Scientist: How does a nanobody hold a site that mixes hydrophobic patches, exposed backbone and charged side chains? The target is a Lon N-terminal domain-containing protein from Pseudoalteromonas.

Target sequence: MKRAIFPLPIFLLPGGYTRLRIFEPRYLSMVGEALKNTQGFVLCEYVEQAVLNVPNEGVLVDIIDFSQDQDGQLLIDVYAKHRVRLSAPFQDEQKLSHADVTVLDEYVWDRNEIKATHFISDMSEMLAELFTQHPHLDQLYREKHFHDPLWVASRWLELLPINIAEKHKLRANGNFEQVVDFLHTVLYQSE

Starting nanobody: QWQLVESGGGLVQAGGSLRLSCTASGFTVSDFATGWYRQTAGNEREWVAFILTSGLSIYADSVKGRFTISRDNAKNTVYLQMNSLKPEDTAVYYCATKDLATVDSRRPPIYWGQGTPVTVSS

Here is the predicted structure of the unmutated complex.
């Protein structure tokens, strides 16, 4: 199944939301097509060494709302549904990239090995407070799953100021305890 | 137009202290994650400290216990108190604001100040 590619320097995981400002003609056309076919599009990074700079993974998103910024540019709210594998990239006449997509498991993290969930309650409470104090972000999230440790960890990885490559290493780490330990270290001040 | 103006950099002896300031205009600093990156010659910018909208402060391992970030909402300003400075802390320090909700292909997800140089002599 083919999907349009929107390359952005963003880290977004399933269950996450973001708002995109759309101003380039090729991406305005992409939004129009995604609405007609109700199939969404893919967010991914720009990778210099990849064919057409399209990496092998991205996240498939749905458009859930529209607005305009103060300059009249299109804003779209998107919801991340699936991690996807990307293959066979090509560009159309407008230089909009496309690829074949294959849906992947939502997480690499193993739910059966979640021994660190007793630490997750503190991270969940801290995350909830951050949303309360950030009304724009809070309103963007139509669904919040503060009781799901994988959802909570995903949101923290999205929000942390570490580089995107390190975020991907943590996302891909099959040992969820190590991911939670890293988050605990960053979020807690030394005594 | 969004602006971040840094001040407070300079030359200081190892073991000394500096306080950096970052004043925002065009937006309310508490609405966004705001903090500091630093860059040494030939290297990528690395994060140093951020204060999140909730007031939570987070620090890179290399500065924990020595640096403190704070926010004064009335002055629309974020501060970085740097204590026990080491020669390794020598860098250009950049104030940065991250809009956690909105991204576009023209603007980076991070808005940067111009930078303030800090030199720590041995």
């Amino acid at each position: 199944m083919k999907r349009a590619i929107f390359p952005l320097p963003i880290f977004l995981l399933p269950g996450g939301y973001t708002r995109l400002r759309i101003f380039e003609p090729r991406y305005l056309s992409m939004v129009g097509e995604a609405l007609k076919n109700t199939q969404g599009f893919v967010l991914c990074e720009y990778v210099e060494q990849a064919v057409l700079n399209v990496p092998n993974e991205g996240v498939l998103v749905d458009i859930i709302d529209f607005s305009q910024d103060q300059d009249g540019q299109l804003l779209i709210d998107v919801y991340a549904k699936h991690r996807v594998r990307l293959s066979a990239p090509f560009q159309d006449e407008q230089k909009l990239s496309h690829a074949d997509v294959t849906v992947l498991d939502e997480y690499v993290w193993d739910r059966n090995e979640i021994k660190a969930t007793h630490f997750i309650s503190d991270m969940s409470e801290m995350l909830a407070e951050l949303f309360t104090q950030h009304p724009h972000l809070d309103q963007l999230y139509r669904e919040k799953h503060f009781h799901d440790p994988l959802w909570v960890a995903s949101r923290w990885l999205e929000l942390l100021p570490i580089n995107i490559a390190e975020k991907h290493k943590l996302r891909a780490n099959g040992n969820f305890e190590q991911v939670v330990d890293f988050l605990h270290t960053v979020l807690y001040q030394s005594e | 137009q969004w602006q971040l103006v840094e001040s407070g950099g300079g030359l200081v002896q190892a073991g000394g202290s500096l306080r950096l300031s970052c004043t925002a205009s065009g937006f309310t600093v508490s609405d966004f994650a705001t903090g500091w990156y630093r860059q040494t010659a030939g290297n990528e910018r690395e994060w140093v400290a951020f204060i999140l909208t909730s007031g939570l402060s987070i620090y890179a391992d290399s500065v924990k216990g020595r640096f403190t970030i704070s926010r004064d909402n009335a002055k629309n300003t974020v501060y970085l108190q740097m204590n026990s400075l080491k020669p390794e802390d020598t860098a250009v320090y950049y104030c940065a604001t991250k809009d956690l909700a909105t991204v576009d292909s023209r603007r980076p997800p991070i808005y940067w100040g111009q930078g303030t140089p800090v030199t720590v002599s041995s």

Colleague: Its CDR2 and framework cover the target's helices and Pro161 loop, while CDR3 pairs with the target's strand at Arg19 and Arg21. Numbering is sequential along each chain, not an antibody scheme. All structures and effects on binding are computed from a model's assessment of the interface, not measured.

Scientist: The first step puts threonine in place of Gly55, a CDR2 residue with no lasting target contact. What happens?

Colleague: Predicted affinity increases greatly, and this becomes the running best. Thr55 makes no lasting contact either, but its neighbours shift: Leu52 gains a backbone hydrogen bond to the target's His134, and Thr53 settles against the target's Glu129 and Leu130. Replacing flexible glycine may favor a loop shape that fits the helix.

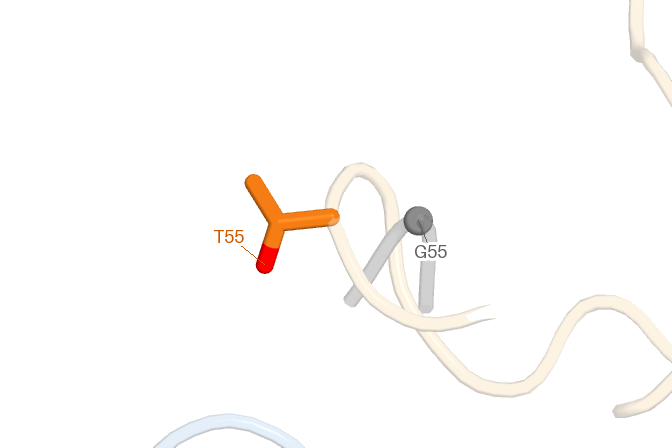
Threonine in place of Gly55, with the old residue in gray overlaid on the new pose, the new one in orange, and no target residue (blue in other close-ups) near enough to draw. The close-ups each come from a single predicted structure, whose polar contacts are dashed; only those that persist from model to model count as bonds in the text.

Scientist: And threonine in place of Ser54, which hydrogen-bonds to the target's Gln133?

Colleague: The predicted effect is neutral, so serine stays. Threonine keeps those bonds and adds packing against Gln133; the shared hydroxyl probably makes them interchangeable.

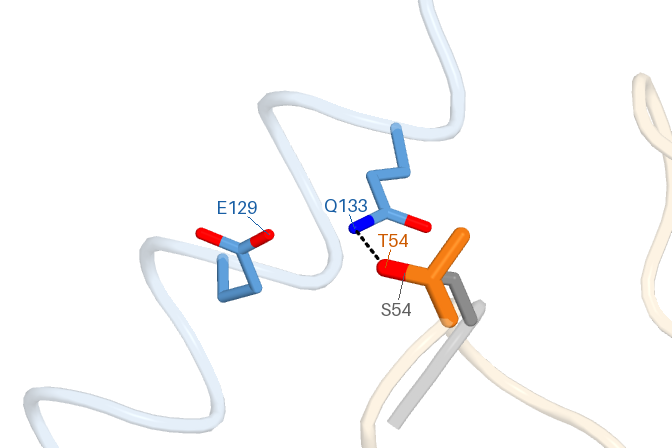
Threonine in place of Ser54, with target Glu129 and Gln133.

Scientist: The binder's Thr53 rests against the target's Glu129, Leu130 and Gln133. What about isoleucine in its place?

Colleague: That is predicted to weaken binding and is dropped. Isoleucine touches the same residues, though the binder's Leu52 loses contact with Leu130. A larger, wholly nonpolar side chain may sit less well on this partly polar surface.

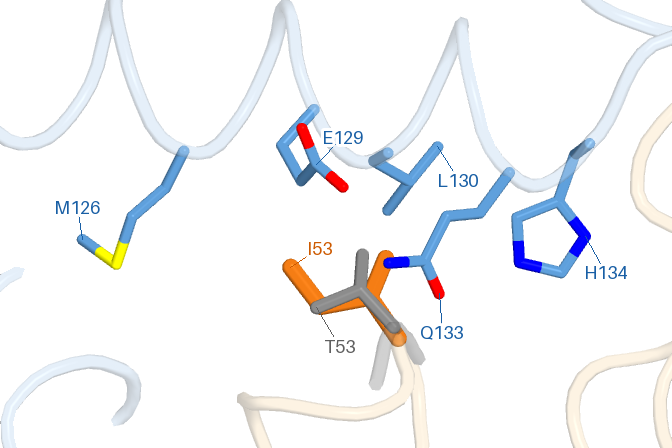
Isoleucine in place of Thr53, with target Glu129, Leu130 and Gln133.

Scientist: In CDR3, what about serine in place of Ala101? The alanine touches the target's His136 and Leu137, and its backbone bonds to Thr18 and Arg19.

Colleague: Predicted affinity holds about level, and alanine stays. Serine preserves all those contacts, and its hydroxyl apparently finds nothing useful to add.

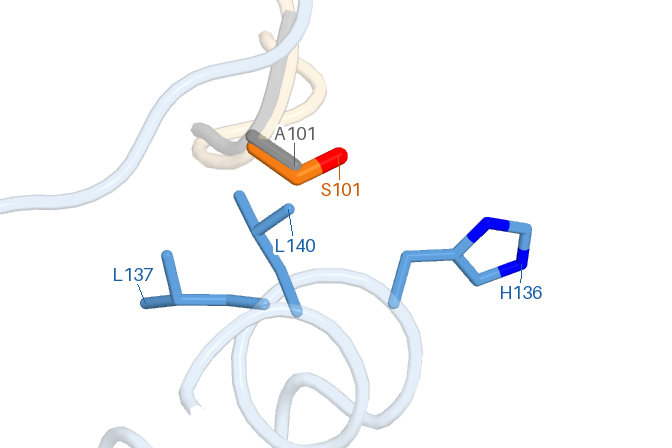
Serine in place of Ala101, with target His136, Leu137 and Leu140.

Scientist: Suppose phenylalanine goes in place of that Ala101, with tryptophan in place of Arg107, which grazes the target's Pro9?

Colleague: Together they leave predicted binding much the same, and neither is kept. Phe101 retains the target's Arg19 and His136 but loses Thr18 and Leu137, while Trp107 finds no stable partner. Contacts gained elsewhere in CDR3 may offset the losses.

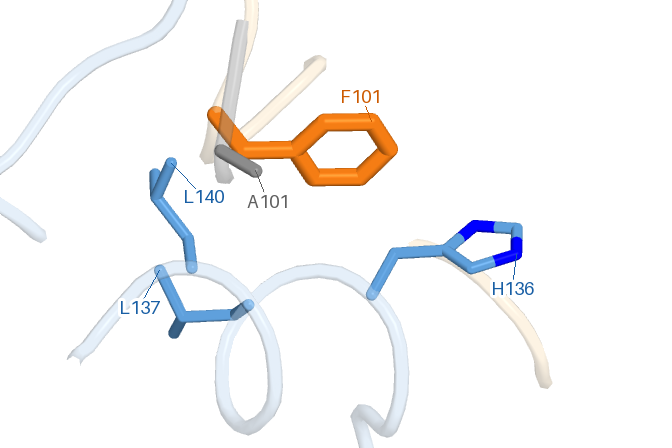
Phenylalanine in place of Ala101, with target His136, Leu137 and Leu140.

Scientist: The binder's Leu56 lies against the target's Met126, Trp156 and Leu187. How does glutamate fare in its place?

Colleague: It is predicted to destabilize the complex severely, so leucine stays. The variant cannot be placed reliably, leaving its contacts unknown. A plausible cause is the cost of stripping water from a carboxylate at a hydrophobic patch.

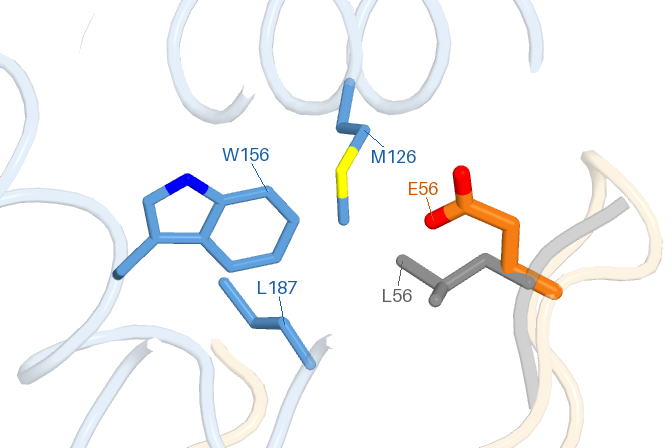
Glutamate in place of Leu56, overlaid on the earlier pose with target Met126, Trp156 and Leu187.

Scientist: What of threonine in place of Tyr59 with methionine in place of Ser105? The old residues touch the target's Gln189 and Phe23, respectively.

Colleague: There is little change in predicted affinity, and the running best stands. Thr59 bonds to Gln189 through its backbone, which needs no aromatic ring, and Met105 has no consistent contact. Neither original side chain seems essential.

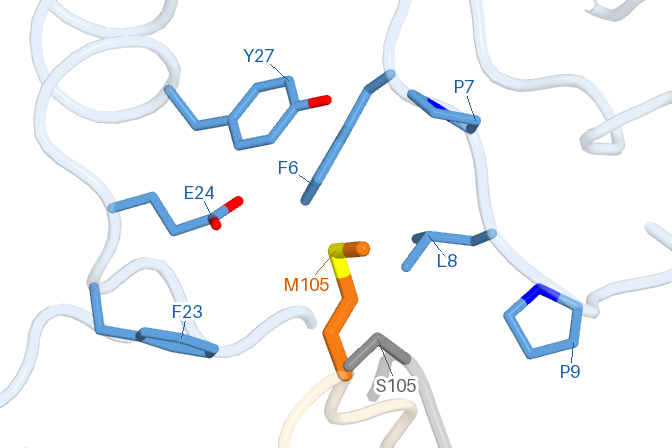
Methionine in place of Ser105, with target residues including Phe6, Phe23 and Glu24.

Scientist: Back at the hydrophobic patch, what about lysine in place of Leu56?

Colleague: The predicted effect is about neutral, so leucine remains. Lysine loses the target's Trp156 but still touches Met126 and Leu187, and hydrogen-bonds to the Leu187 backbone. Its long carbon chain probably stands in for leucine while its amine reaches a carbonyl, to which glutamate cannot donate a bond.

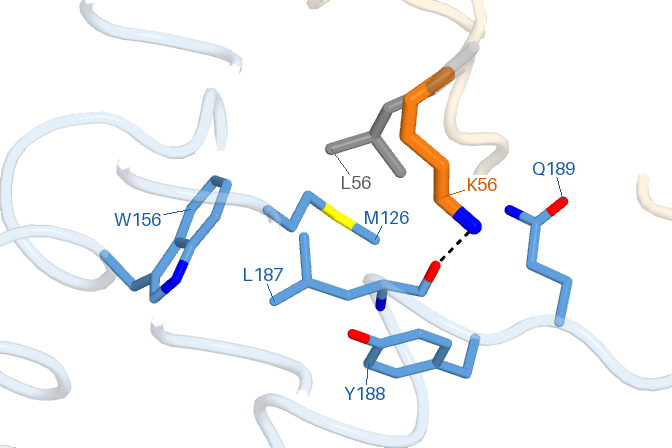
Lysine in place of Leu56, with target Met126, Trp156 and Leu187.

Scientist: And aspartate in place of Leu56 on that patch, plus methionine in place of Ser105 beside the target's Phe23?

Colleague: Predicted affinity decreases sharply, and both are dropped. No trustworthy pose emerges. Since Met105 is tolerated in the other pairing, suspicion falls on aspartate, which, like glutamate, brings negative charge to a nonpolar surface.

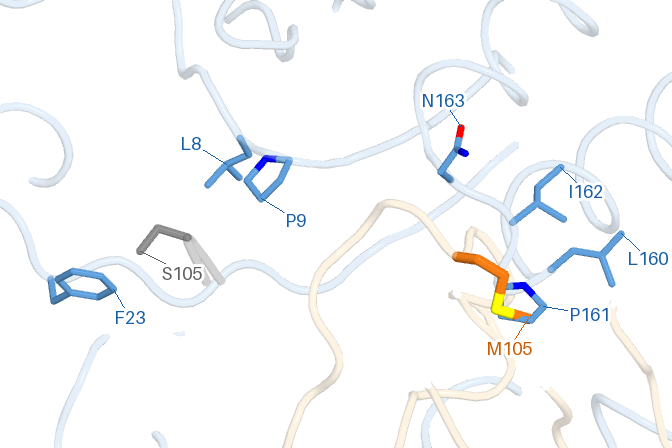
Methionine in place of Ser105, overlaid on the earlier pose with target residues including Pro9, Phe23 and Pro161.

Scientist: How about lysine in place of Thr53, against the target's Glu129, Leu130 and Gln133?

Colleague: The swap is predicted to impair binding, so threonine stays. Lysine keeps those contacts, reaches the target's Met126 and forms a salt bridge with Glu129, so the contacts do not explain the result. As with isoleucine, size may matter.

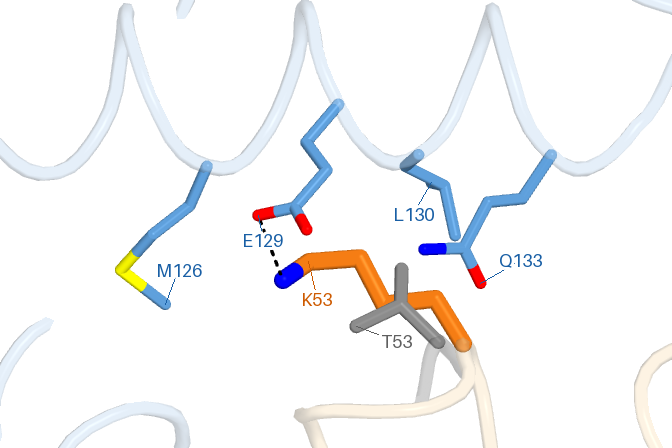
Lysine in place of Thr53, with target Met126, Glu129, Leu130 and Gln133.

Scientist: The next step has aspartate in place of both Ser54, which bonds to the target's Gln133, and Arg106, which brushes its Pro9. What follows?

Colleague: Predicted binding is essentially unchanged, and neither carries forward. Asp54 keeps the backbone bond to Gln133 but loses the side-chain one, suggesting that bond is dispensable. Asp106 remains at the fringe, by Pro9.

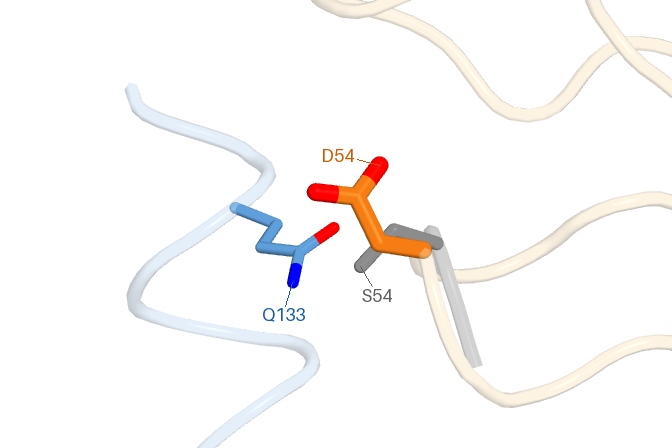
Aspartate in place of Ser54, with target Gln133.

Scientist: What about alanine in place of Thr53, on the target's helix, with tyrosine in place of Asp99, which hydrogen-bonds to the target's His136?

Colleague: The predicted effect is negative, and the pair is dropped. Ala53 reaches only Gln133, giving up Glu129 and Leu130, while Tyr99 loses the His136 bond. Either loss could be responsible.

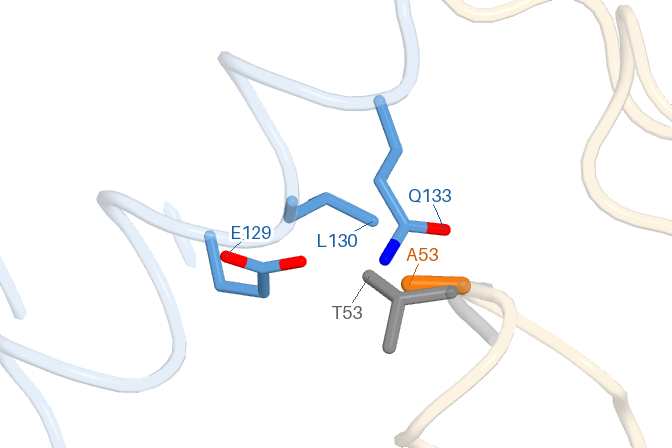
Alanine in place of Thr53, with target Glu129, Leu130 and Gln133.

Scientist: And tyrosine in place of Phe32, which meets the target's His136 from CDR1, with methionine in place of Tyr59, against its Gln189?

Colleague: Predicted affinity hardly moves, so the running best stands. Tyr32 only skims the target's His134 and His136. Met59, like threonine there, bonds to Gln189 through its backbone, again suggesting a permissive position.

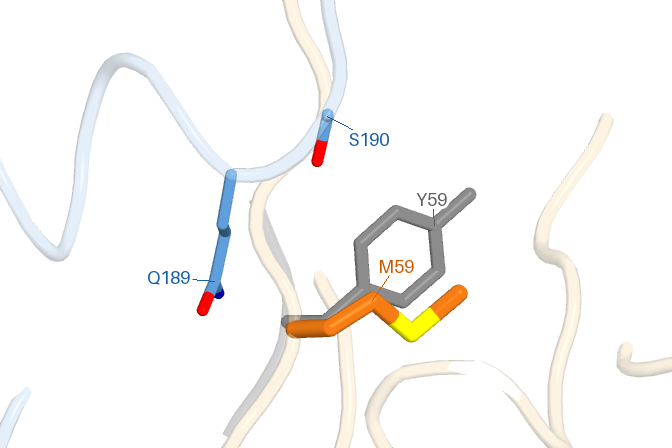
Methionine in place of Tyr59, with target Gln189 and Ser190.

Scientist: What about threonine in place of both Leu100 and Arg107? The leucine touches the target's His134, Leu137 and Leu159, and the arginine grazes Pro9.

Colleague: The pair is predicted to strengthen binding and joins the running best. Thr100 keeps only Leu159, and Thr107 still grazes Pro9. However, the binder's Lys98, Val103 and Asp104 gain contacts with the target's Pro161, Leu8 and Phe23, respectively, while some CDR1 and CDR2 contacts lapse. Smaller side chains may let CDR3 settle better, or removing arginine may ease repulsion from the target's Arg21, which it approaches in the starting design. Neither swap can be credited alone.

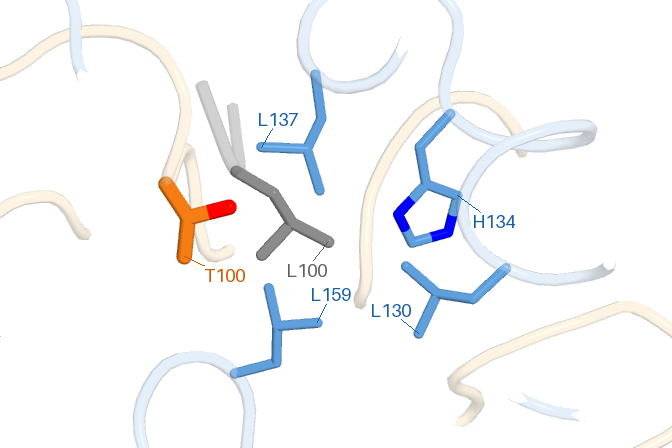
Threonine in place of Leu100, with target Leu130, His134, Leu137 and Leu159.

Scientist: On that background, what about aspartate in place of Ala101, which touches the target's His136 and pairs with its Arg19 backbone?

Colleague: The predicted effect is negligible, and alanine stays. Aspartate keeps His136 and forms a salt bridge with Arg19 but loses the backbone bond, perhaps an even trade.

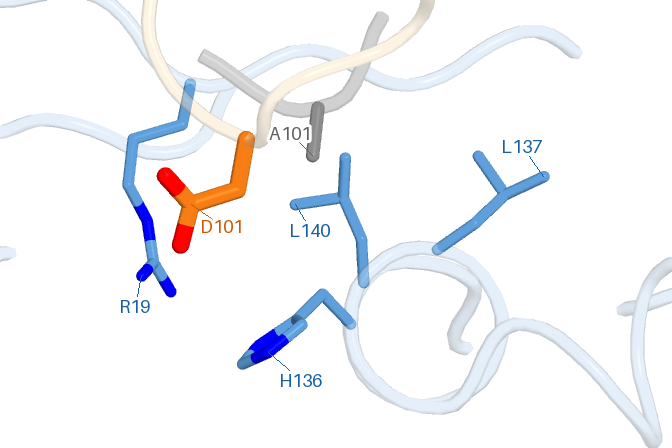
Aspartate in place of Ala101, with target Arg19, His136, Leu137 and Leu140.

Scientist: Which design comes out best overall?

Colleague: The one with threonine in place of Gly55, Leu100 and Arg107. Its modelled interface is confident, and its predicted binding is far stronger than the starting design's.

Its sequence is: QWQLVESGGGLVQAGGSLRLSCTASGFTVSDFATGWYRQTAGNEREWVAFILTSTLSIYADSVKGRFTISRDNAKNTVYLQMNSLKPEDTAVYYCATKDTATVDSRTPPIYWGQGTPVTVSS

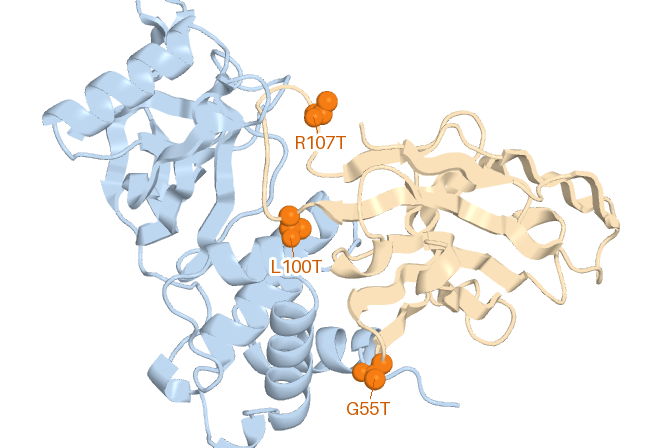
The final complex, with the target pale blue, the binder pale orange and the side chains that differ from the start as orange spheres.

Scientist: So what does this target want from a binder?

Colleague: The predictions favor a hydrophobic centre flanked by backbone hydrogen bonds. The binder's Trp47, Phe50 and Ile58 surround the target's Pro161. Its Val103 pairs with the target's Arg19 and Arg21 backbone, and its Asp104 forms a salt bridge with Arg21. None of these is varied, so their importance is inferred from contacts.

In CDR2, the predictions favor threonine over glycine at 55, compact threonine at 53, and a side chain with nonpolar reach at 56, either leucine or lysine. In CDR3, they favor threonines at 100 and 107 together. Binder positions 54, 59 and 101 accept several side chains. The predictions argue against acidic residues at 56, larger ones at 53, and counting on a new salt bridge to improve binding.